# Side-chain replacements in a minibinder against a colicin D immunity protein

The surface this binder covers is partly helical, with aromatic side chains set among charged ones, and partly an acidic loop. It belongs to a colicin D immunity protein domain-containing protein, and the sequence shown may be a single domain of it.

Target sequence: MSIDLINLAKSAAKKEITADDFETKFFEGWRLEGESGVLAKDSKNIADCLYVIFDLAERYTSHPDRESYELDERALRAELEKALKNHGFL

The binder has 81 residues and faces the target with its first and third helices.

Starting design: SYKELWSAMNNFYDELEAKIQEAAKNAKSVDEFKRIAESLVNMFIERFGGSRDKIQAAFMAGYLIRKLLKLARKLAWDMRQ

Predicted complex (target, then binder):
């Protein structure tokens, strides 16, 4: 259920999991929910939030070679919190 | 089918990731490694970069392309250090 992906993002924003752990679990969850058709059935608000979160997770880069548009762990957590608040999940 | 597309993408990603890792171990120079890695990423793009299935699958293809590029960039960086 796509609320699990929302809850995963909440955990990352609250520092309950590492940014690397968040990235790994988010994209695996996206793959599984995509394959099963769960993502296609999300409400507009959930889907819109998840598209924002997807962009943030994709731009997260743990290695110091990151480009200017890429996010470190601190920036990732701040942007996740903002996205969750903007869609009513925090 | 849609499930077949998702499985094929992930299986091919895993194969190419392994080949990029092996290329980093065996390449004689950073330039040789980058050329091999670029060729491998282009194989993924050619096969899956134009996905016309559901938007969620297209997002995943873009992510996998980006993940391969980030891997290659990191390995090239490590070779120079």

Every structure and outcome here reflects how a structure prediction model sees the interface, and none comes from an experiment. Each step makes one replacement in the binder and compares it with the working design, the highest-ranked sequence up to that point.

## Lys70Glu

Lys70, on helix 3, hydrogen-bonds to the target's Thr61 and the backbone of its Glu58 and Tyr60. What does reversing the charge do?

The variant ranks lower, and the model cannot place it with confidence. Glutamate cannot donate hydrogen bonds to backbone carbonyls, and the nearby acids probably repel it. Lysine stays.

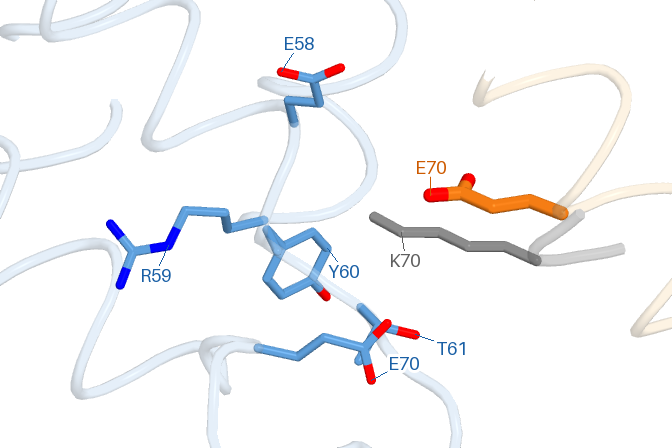
Lys70Glu near target Glu58, Tyr60 and Thr61, with the old side chain gray, the new one orange and target residues blue. In every panel, a dashed line is a polar contact in that particular model; some don't hold up in repeat predictions, and the text doesn't count them.

## Trp77Leu

Near the end of helix 3, Trp77 rests against the target's His63 and Asp65. How does leucine fare there?

It brings a predicted loss and leaves the binder's position uncertain. Leucine may be too small to cover the loop as the flat indole ring does. Tryptophan is kept.

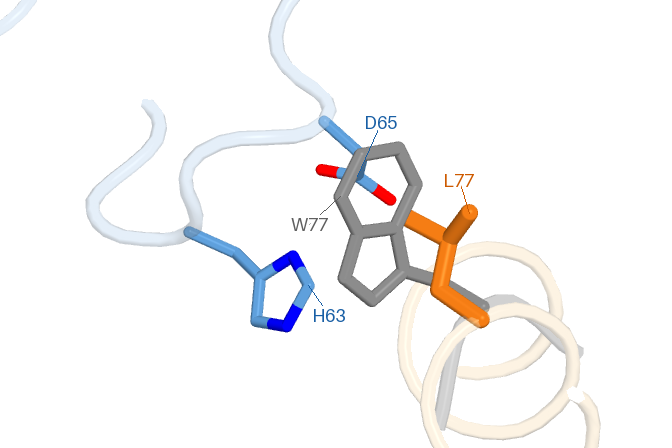
Trp77Leu beside target His63 and Asp65, with the variant laid onto the earlier pose.

## Arg66Ser

The binder's Arg66, on helix 3, lies against target Glu58 and Tyr69 and hydrogen-bonds to the latter. What follows when it becomes serine?

The modelled interface improves, and Ser66 enters the working design. Serine touches only Glu58, so the contacts alone do not explain the gain. Perhaps a compact residue lets the helix settle more easily.

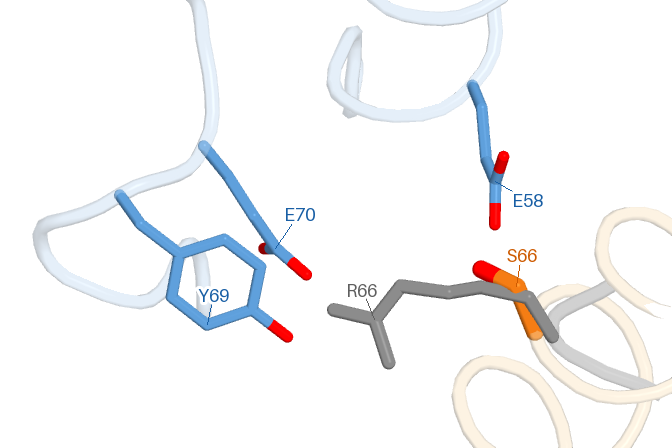
Arg66Ser with target Glu58, Tyr69 and Glu70.

## Lys70Gly

What if glycine replaces Lys70, with its hydrogen bonds to target Glu58, Tyr60 and Thr61?

Computed binding goes down sharply, and no reliable arrangement emerges. Glycine adds no negative charge, so losing lysine's bonds is a plausible cost shared with glutamate. It may also loosen the helix. The working design keeps Lys70.

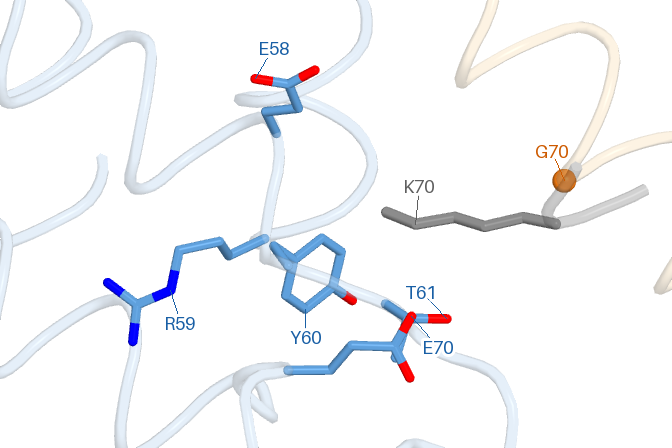
Lys70Gly with target Glu58, Tyr60 and Thr61.

## Leu69Pro

Leu69, on helix 3, has no consistent contact with the target. What does proline do in its place?

It gives a large predicted gain and is carried forward. Pro69 only grazes target Tyr69, but contacts shift elsewhere. Binder Trp6 gains a hydrogen bond to the backbone of target Gly34 and trades contact with target Arg31 for Leu39. Binder Ser7 bonds to target Glu35, while binder Gln56 loses its backbone bond to target Trp30 and its contact with target Leu39.

Proline usually bends or breaks a helix, so it may reshape helix 3 and reseat the whole binder.

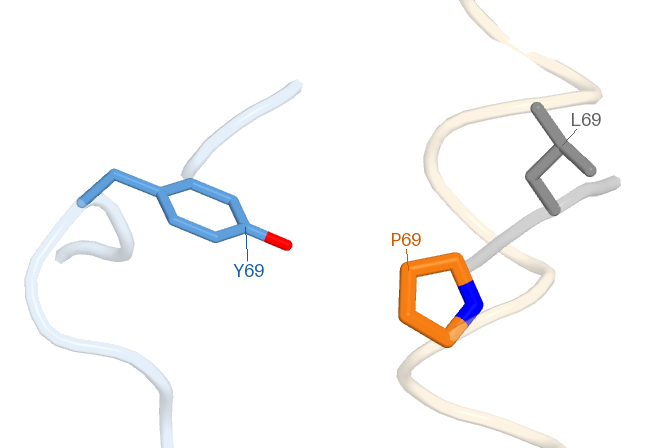
Leu69Pro near target Tyr69, with the old binder laid onto the new pose.

## Ser66Asn

Binder Ser66 sits against target Glu58. How does the somewhat larger asparagine compare?

The two rank about the same. Asparagine also meets Glu58, suggesting that another small polar residue fits here. Serine stays.

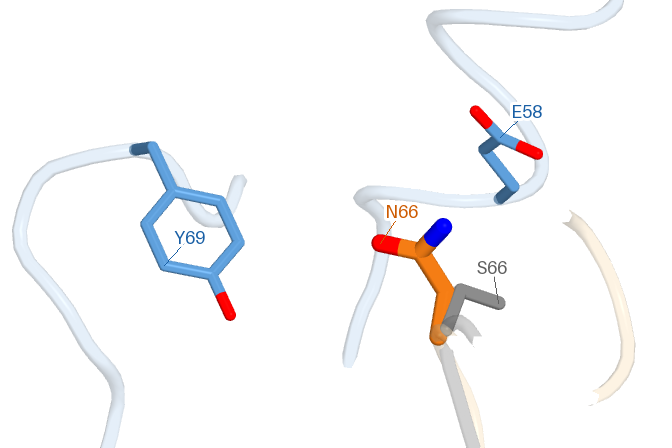
Ser66Asn with target Glu58 and Tyr69.

## Lys3Arg

At the start of helix 1, Lys3 just brushes target Glu35. What happens with arginine?

Predicted binding is essentially unchanged. Arginine keeps the charge and the same faint contact, so there is probably little to distinguish them. Lys3 remains.

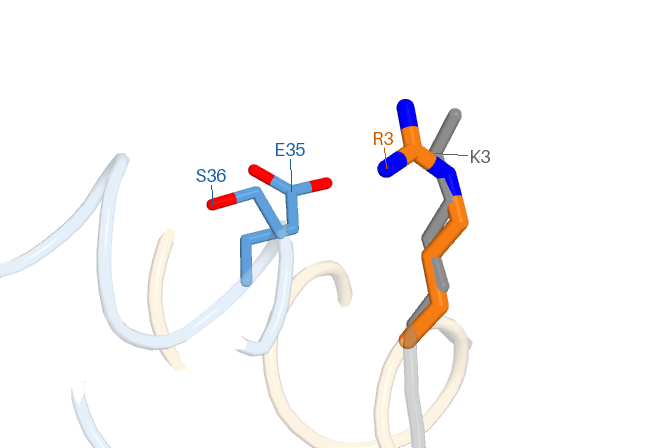
Lys3Arg beside target Glu35 and Ser36.

## Tyr63Leu

Tyr63, on helix 3, contacts the target's Glu23, Phe27, Phe54 and Glu58, and hydrogen-bonds to Glu23. What comes of putting leucine there?

The modelled interface deteriorates badly, so tyrosine is retained. Leucine touches Phe27 and bonds through its backbone to Glu58, but no longer reaches Glu23 or Phe54. On helix 1, Asn10 and Tyr13 gain contacts with target Arg31, while Trp6 leaves target Leu39 and Tyr13 leaves target Phe27. The site seems to favor a long aromatic side chain with a polar tip.

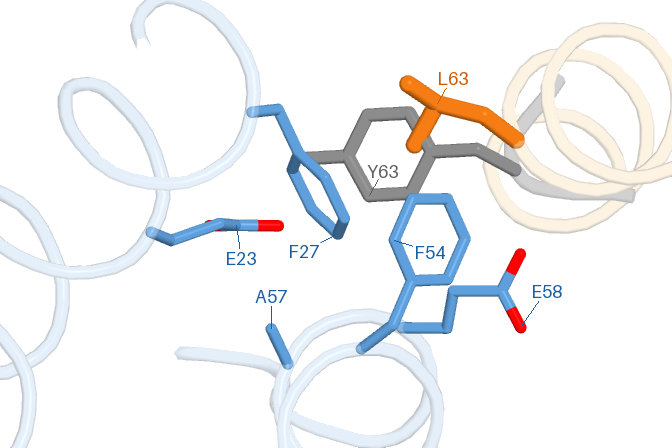
Tyr63Leu among target Glu23, Phe27, Phe54 and Glu58.

## Tyr63Asp

How does aspartate do in place of the same tyrosine, among target Glu23, Phe27, Phe54 and Glu58?

By the model, this variant is far less likely to bind, and its placement is unresolved. Like leucine, aspartate lacks the ring and the reach, and its charge probably conflicts with the two glutamates. Tyr63 stays.

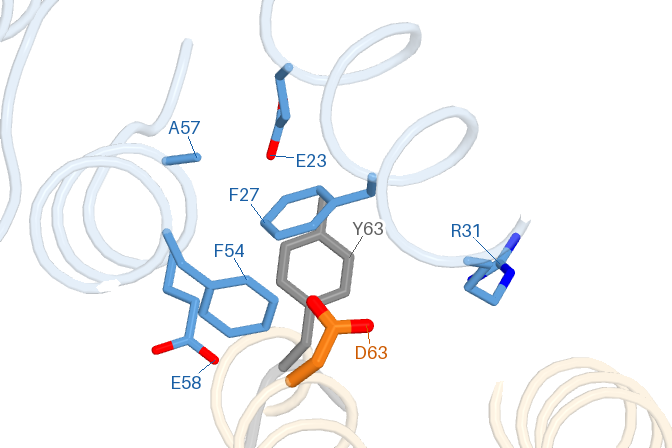
Tyr63Asp among target Glu23, Phe27, Phe54 and Glu58.

## Ser66Thr

Threonine adds a methyl group to binder Ser66, which touches target Glu58. What is the effect?

The design ranks lower, and serine is kept. Threonine still meets Glu58, and binder Tyr13 gains contact with target Arg31, so the contacts offer no clear cause. Branching next to the backbone, absent from serine and asparagine, may fit poorly.

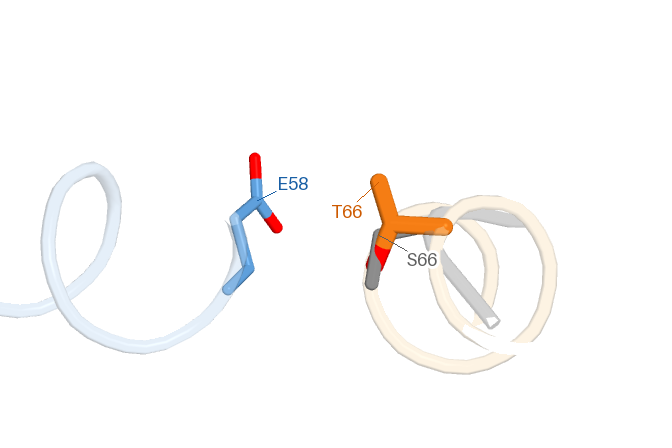
Ser66Thr against target Glu58.

## Trp6Gln

Trp6, on helix 1, nestles against target Trp30, Gly34, Glu35 and Leu39 and hydrogen-bonds to the Gly34 backbone. What does glutamine make of this site?

The predicted loss is large, and the model settles on no dependable complex. Glutamine can donate a hydrogen bond, but it probably cannot replace the broad ring lying over the target helix at its glycine. Tryptophan remains.

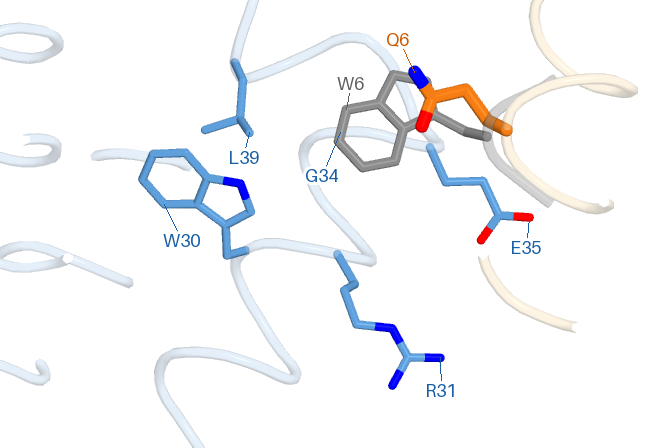
Trp6Gln with target Trp30, Gly34, Glu35 and Leu39.

## Arg73Met

Arg73, on helix 3, forms salt bridges with target Glu67 and Glu70 and a hydrogen bond to the backbone of target Asp65. How does methionine compare?

It ranks far lower, with no trustworthy docking. Methionine is long but uncharged, and this acidic loop likely calls for a positive hydrogen-bond donor. Arginine is kept.

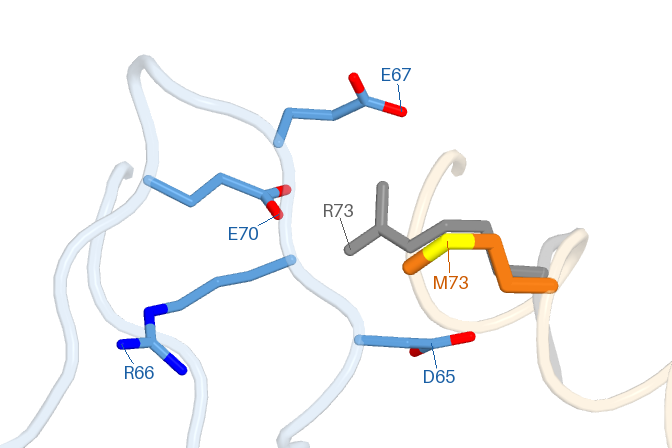
Arg73Met near target Asp65, Glu67 and Glu70, with the variant laid onto the earlier pose.

## Ser66Phe

What happens when phenylalanine takes the place of binder Ser66, against target Glu58?

Computed binding goes down steeply, and the binder's orientation becomes uncertain. The rigid ring probably crowds a site where serine and asparagine fit and where long or branched residues fare less well. Ser66 stays.

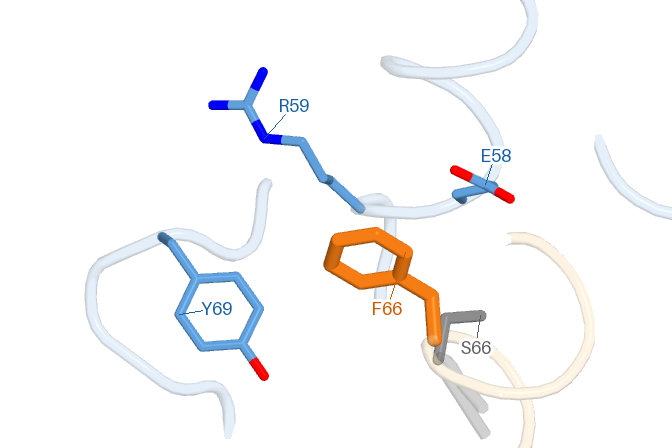
Ser66Phe with target Glu58, Arg59 and Tyr69.

## Asn10Thr

Asn10, on helix 1, lies against target Arg31, with hydrogen bonds involving the backbone of each residue. What does threonine change?

The modelled interface deteriorates. Threonine touches Arg31 without the hydrogen bonds, a loss that seems to outweigh a renewed contact between binder Trp6 and that arginine. Asparagine is retained.

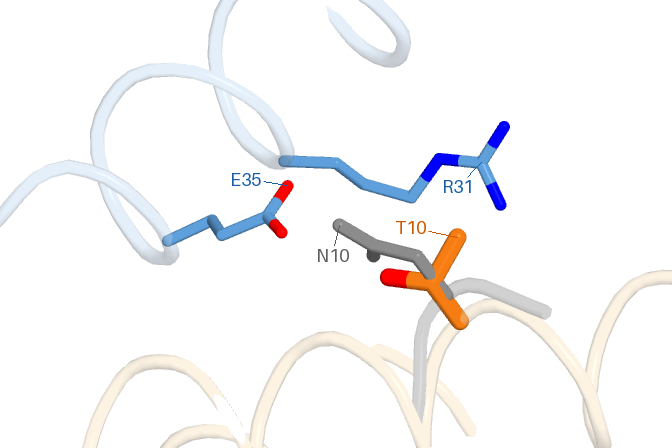
Asn10Thr beside target Arg31 and Glu35.

## Phe59Met

Phe59, on helix 3, meets the target's aromatic cluster of Trp30, Tyr51 and Phe54. How does methionine fare in its place?

Computed binding goes up, and Met59 joins the working design. It meets the same cluster, while binder Tyr63 gains contact with target Ala57 and binder Ser66 bonds to the backbone of target Glu58. A flexible hydrophobic chain may fit among the rings more easily and let helix 3 sit closer.

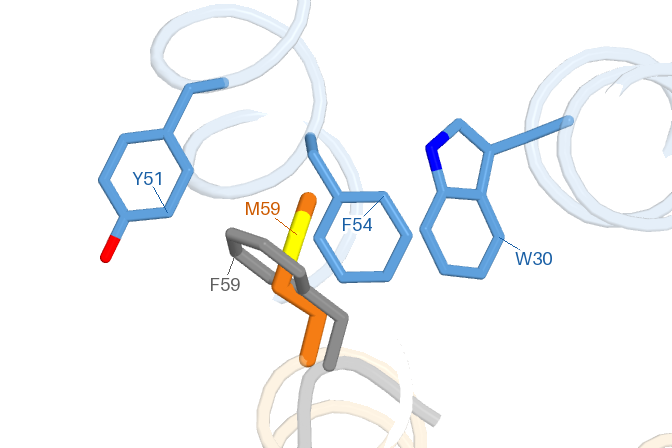
Phe59Met against target Trp30, Tyr51 and Phe54.

## Tyr13Phe

Tyr13, on helix 1, leans on target Phe27. What does removing its hydroxyl do?

The variant is less likely to bind, by the model, so tyrosine stays. Phenylalanine touches both Phe27 and Arg31 of the target, and binder Asn10 gains a hydrogen bond to that arginine, but binder Tyr63 loses target Ala57. These mixed changes do not clearly explain the result.

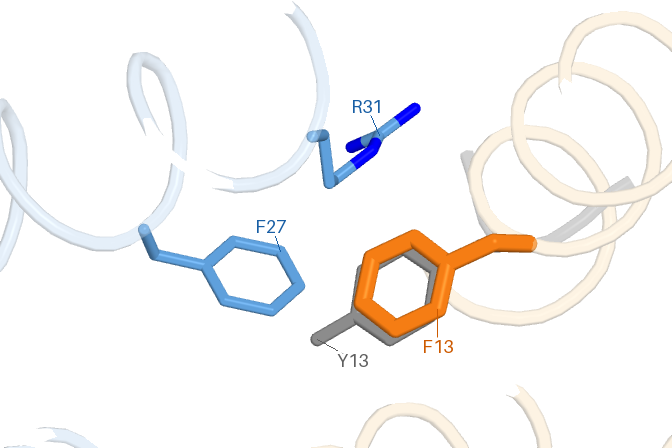
Tyr13Phe with target Phe27 and Arg31.

## Asn10Tyr

What if tyrosine replaces binder Asn10, which touches and hydrogen-bonds to target Arg31?

A large predicted loss follows, and Asn10 remains. Like threonine, tyrosine keeps the contact but not the bonds. Binder Ser7 also loses its bond to target Glu35, and binder Tyr13 leaves target Phe27. On helix 3, Gln56 trades packing against target Trp30 for a hydrogen bond, and Tyr63 gains a backbone bond to target Glu58. The added bulk may push helix 1 out of position.

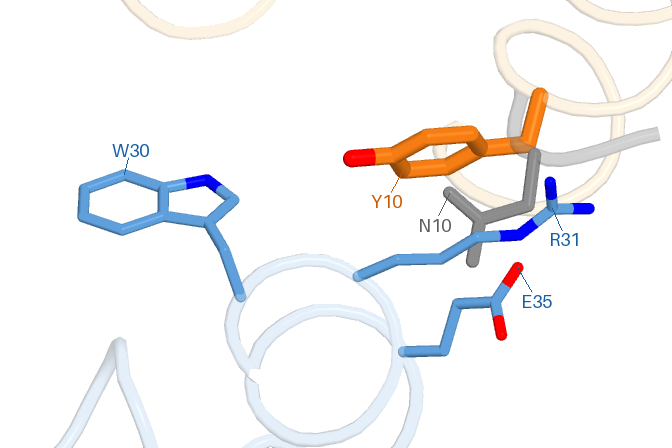
Asn10Tyr near target Trp30, Arg31 and Glu35.

## Trp6Tyr

Binder Trp6 spans target Trp30, Gly34, Glu35 and Leu39 and bonds to the Gly34 backbone. How does another aromatic residue, tyrosine, compare?

It ranks lower, so tryptophan is kept. Tyrosine reaches only Gly34 and Glu35 and makes no such bond. Binder Tyr63 also loses target Ala57, and binder Ser66 its bond to target Glu58. Taken with glutamine, this suggests that a ring helps and that the larger indole fits best.

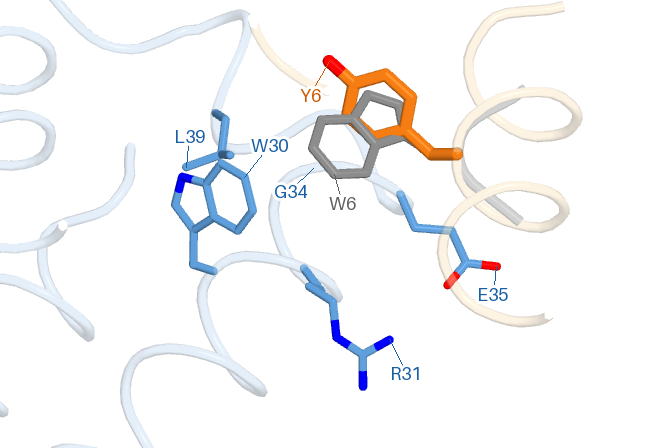
Trp6Tyr with target Trp30, Gly34, Glu35 and Leu39.

## Gly62Lys

Gly62, on helix 3, makes only glancing contact with target Glu58. What does lysine do there?

The ranking holds about level, and glycine stays. Lysine lies against Glu58 and forms a salt bridge with it, but the cost of ordering and desolvating a long charged chain may cancel the benefit.

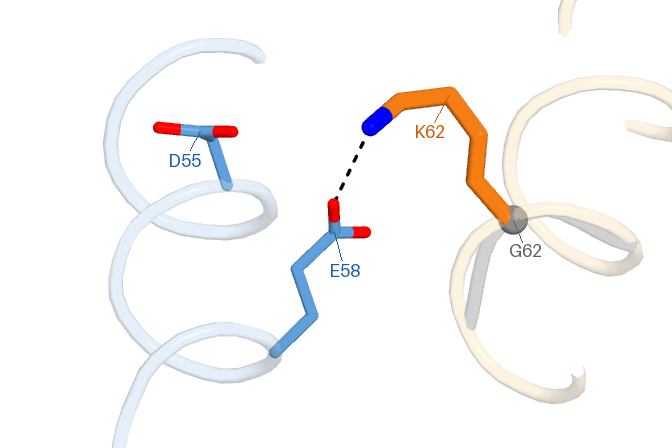
Gly62Lys beside target Asp55 and Glu58.

## Which design ranks highest?

The best design carries Arg66Ser + Leu69Pro + Phe59Met. It ranks far higher than the start, and its interface is predicted with confidence.

Final design: SYKELWSAMNNFYDELEAKIQEAAKNAKSVDEFKRIAESLVNMFIERFGGSRDKIQAAMMAGYLISKLPKLARKLAWDMRQ

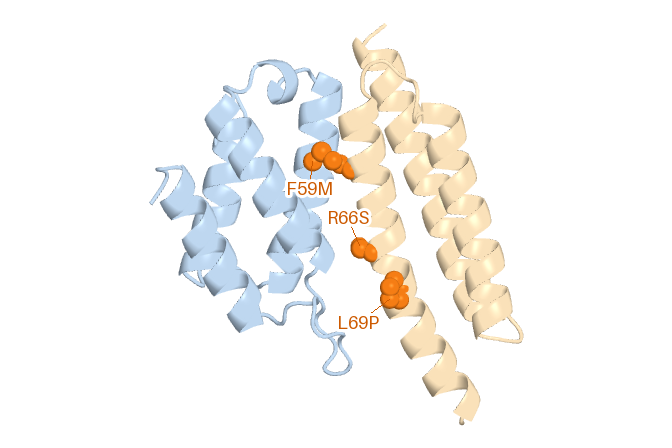
The whole final complex, with the target pale blue, the binder pale orange and side chains that differ from the start as orange spheres.

## What does this target want from a binder?

On helix 1, the predictions favor tryptophan at position 6, lying over target Gly34 and bonding to its backbone, and asparagine at 10, hydrogen-bonded to target Arg31. Tyrosine is preferred to phenylalanine at 13.

On helix 3, they favor flexible, hydrophobic methionine at 59 against the aromatic cluster, and tyrosine at 63, reaching target Phe27, Phe54 and Glu23. Position 66 suits a small polar residue, serine or asparagine. Proline at 69 brings a large predicted gain, probably through the shape of this particular binder.

Toward the acidic loop, the model prefers positive hydrogen-bond donors, the binder's Lys70 and Arg73. In the starting design it also prefers tryptophan to leucine at 77.

The predictions argue against shrinking the aromatic residues at 6 and 63, removing the positive charge at 70 or 73, and placing bulky residues or threonine at 10 and 66. An extra contact does not by itself raise predicted binding, as the salt bridge from position 62 shows.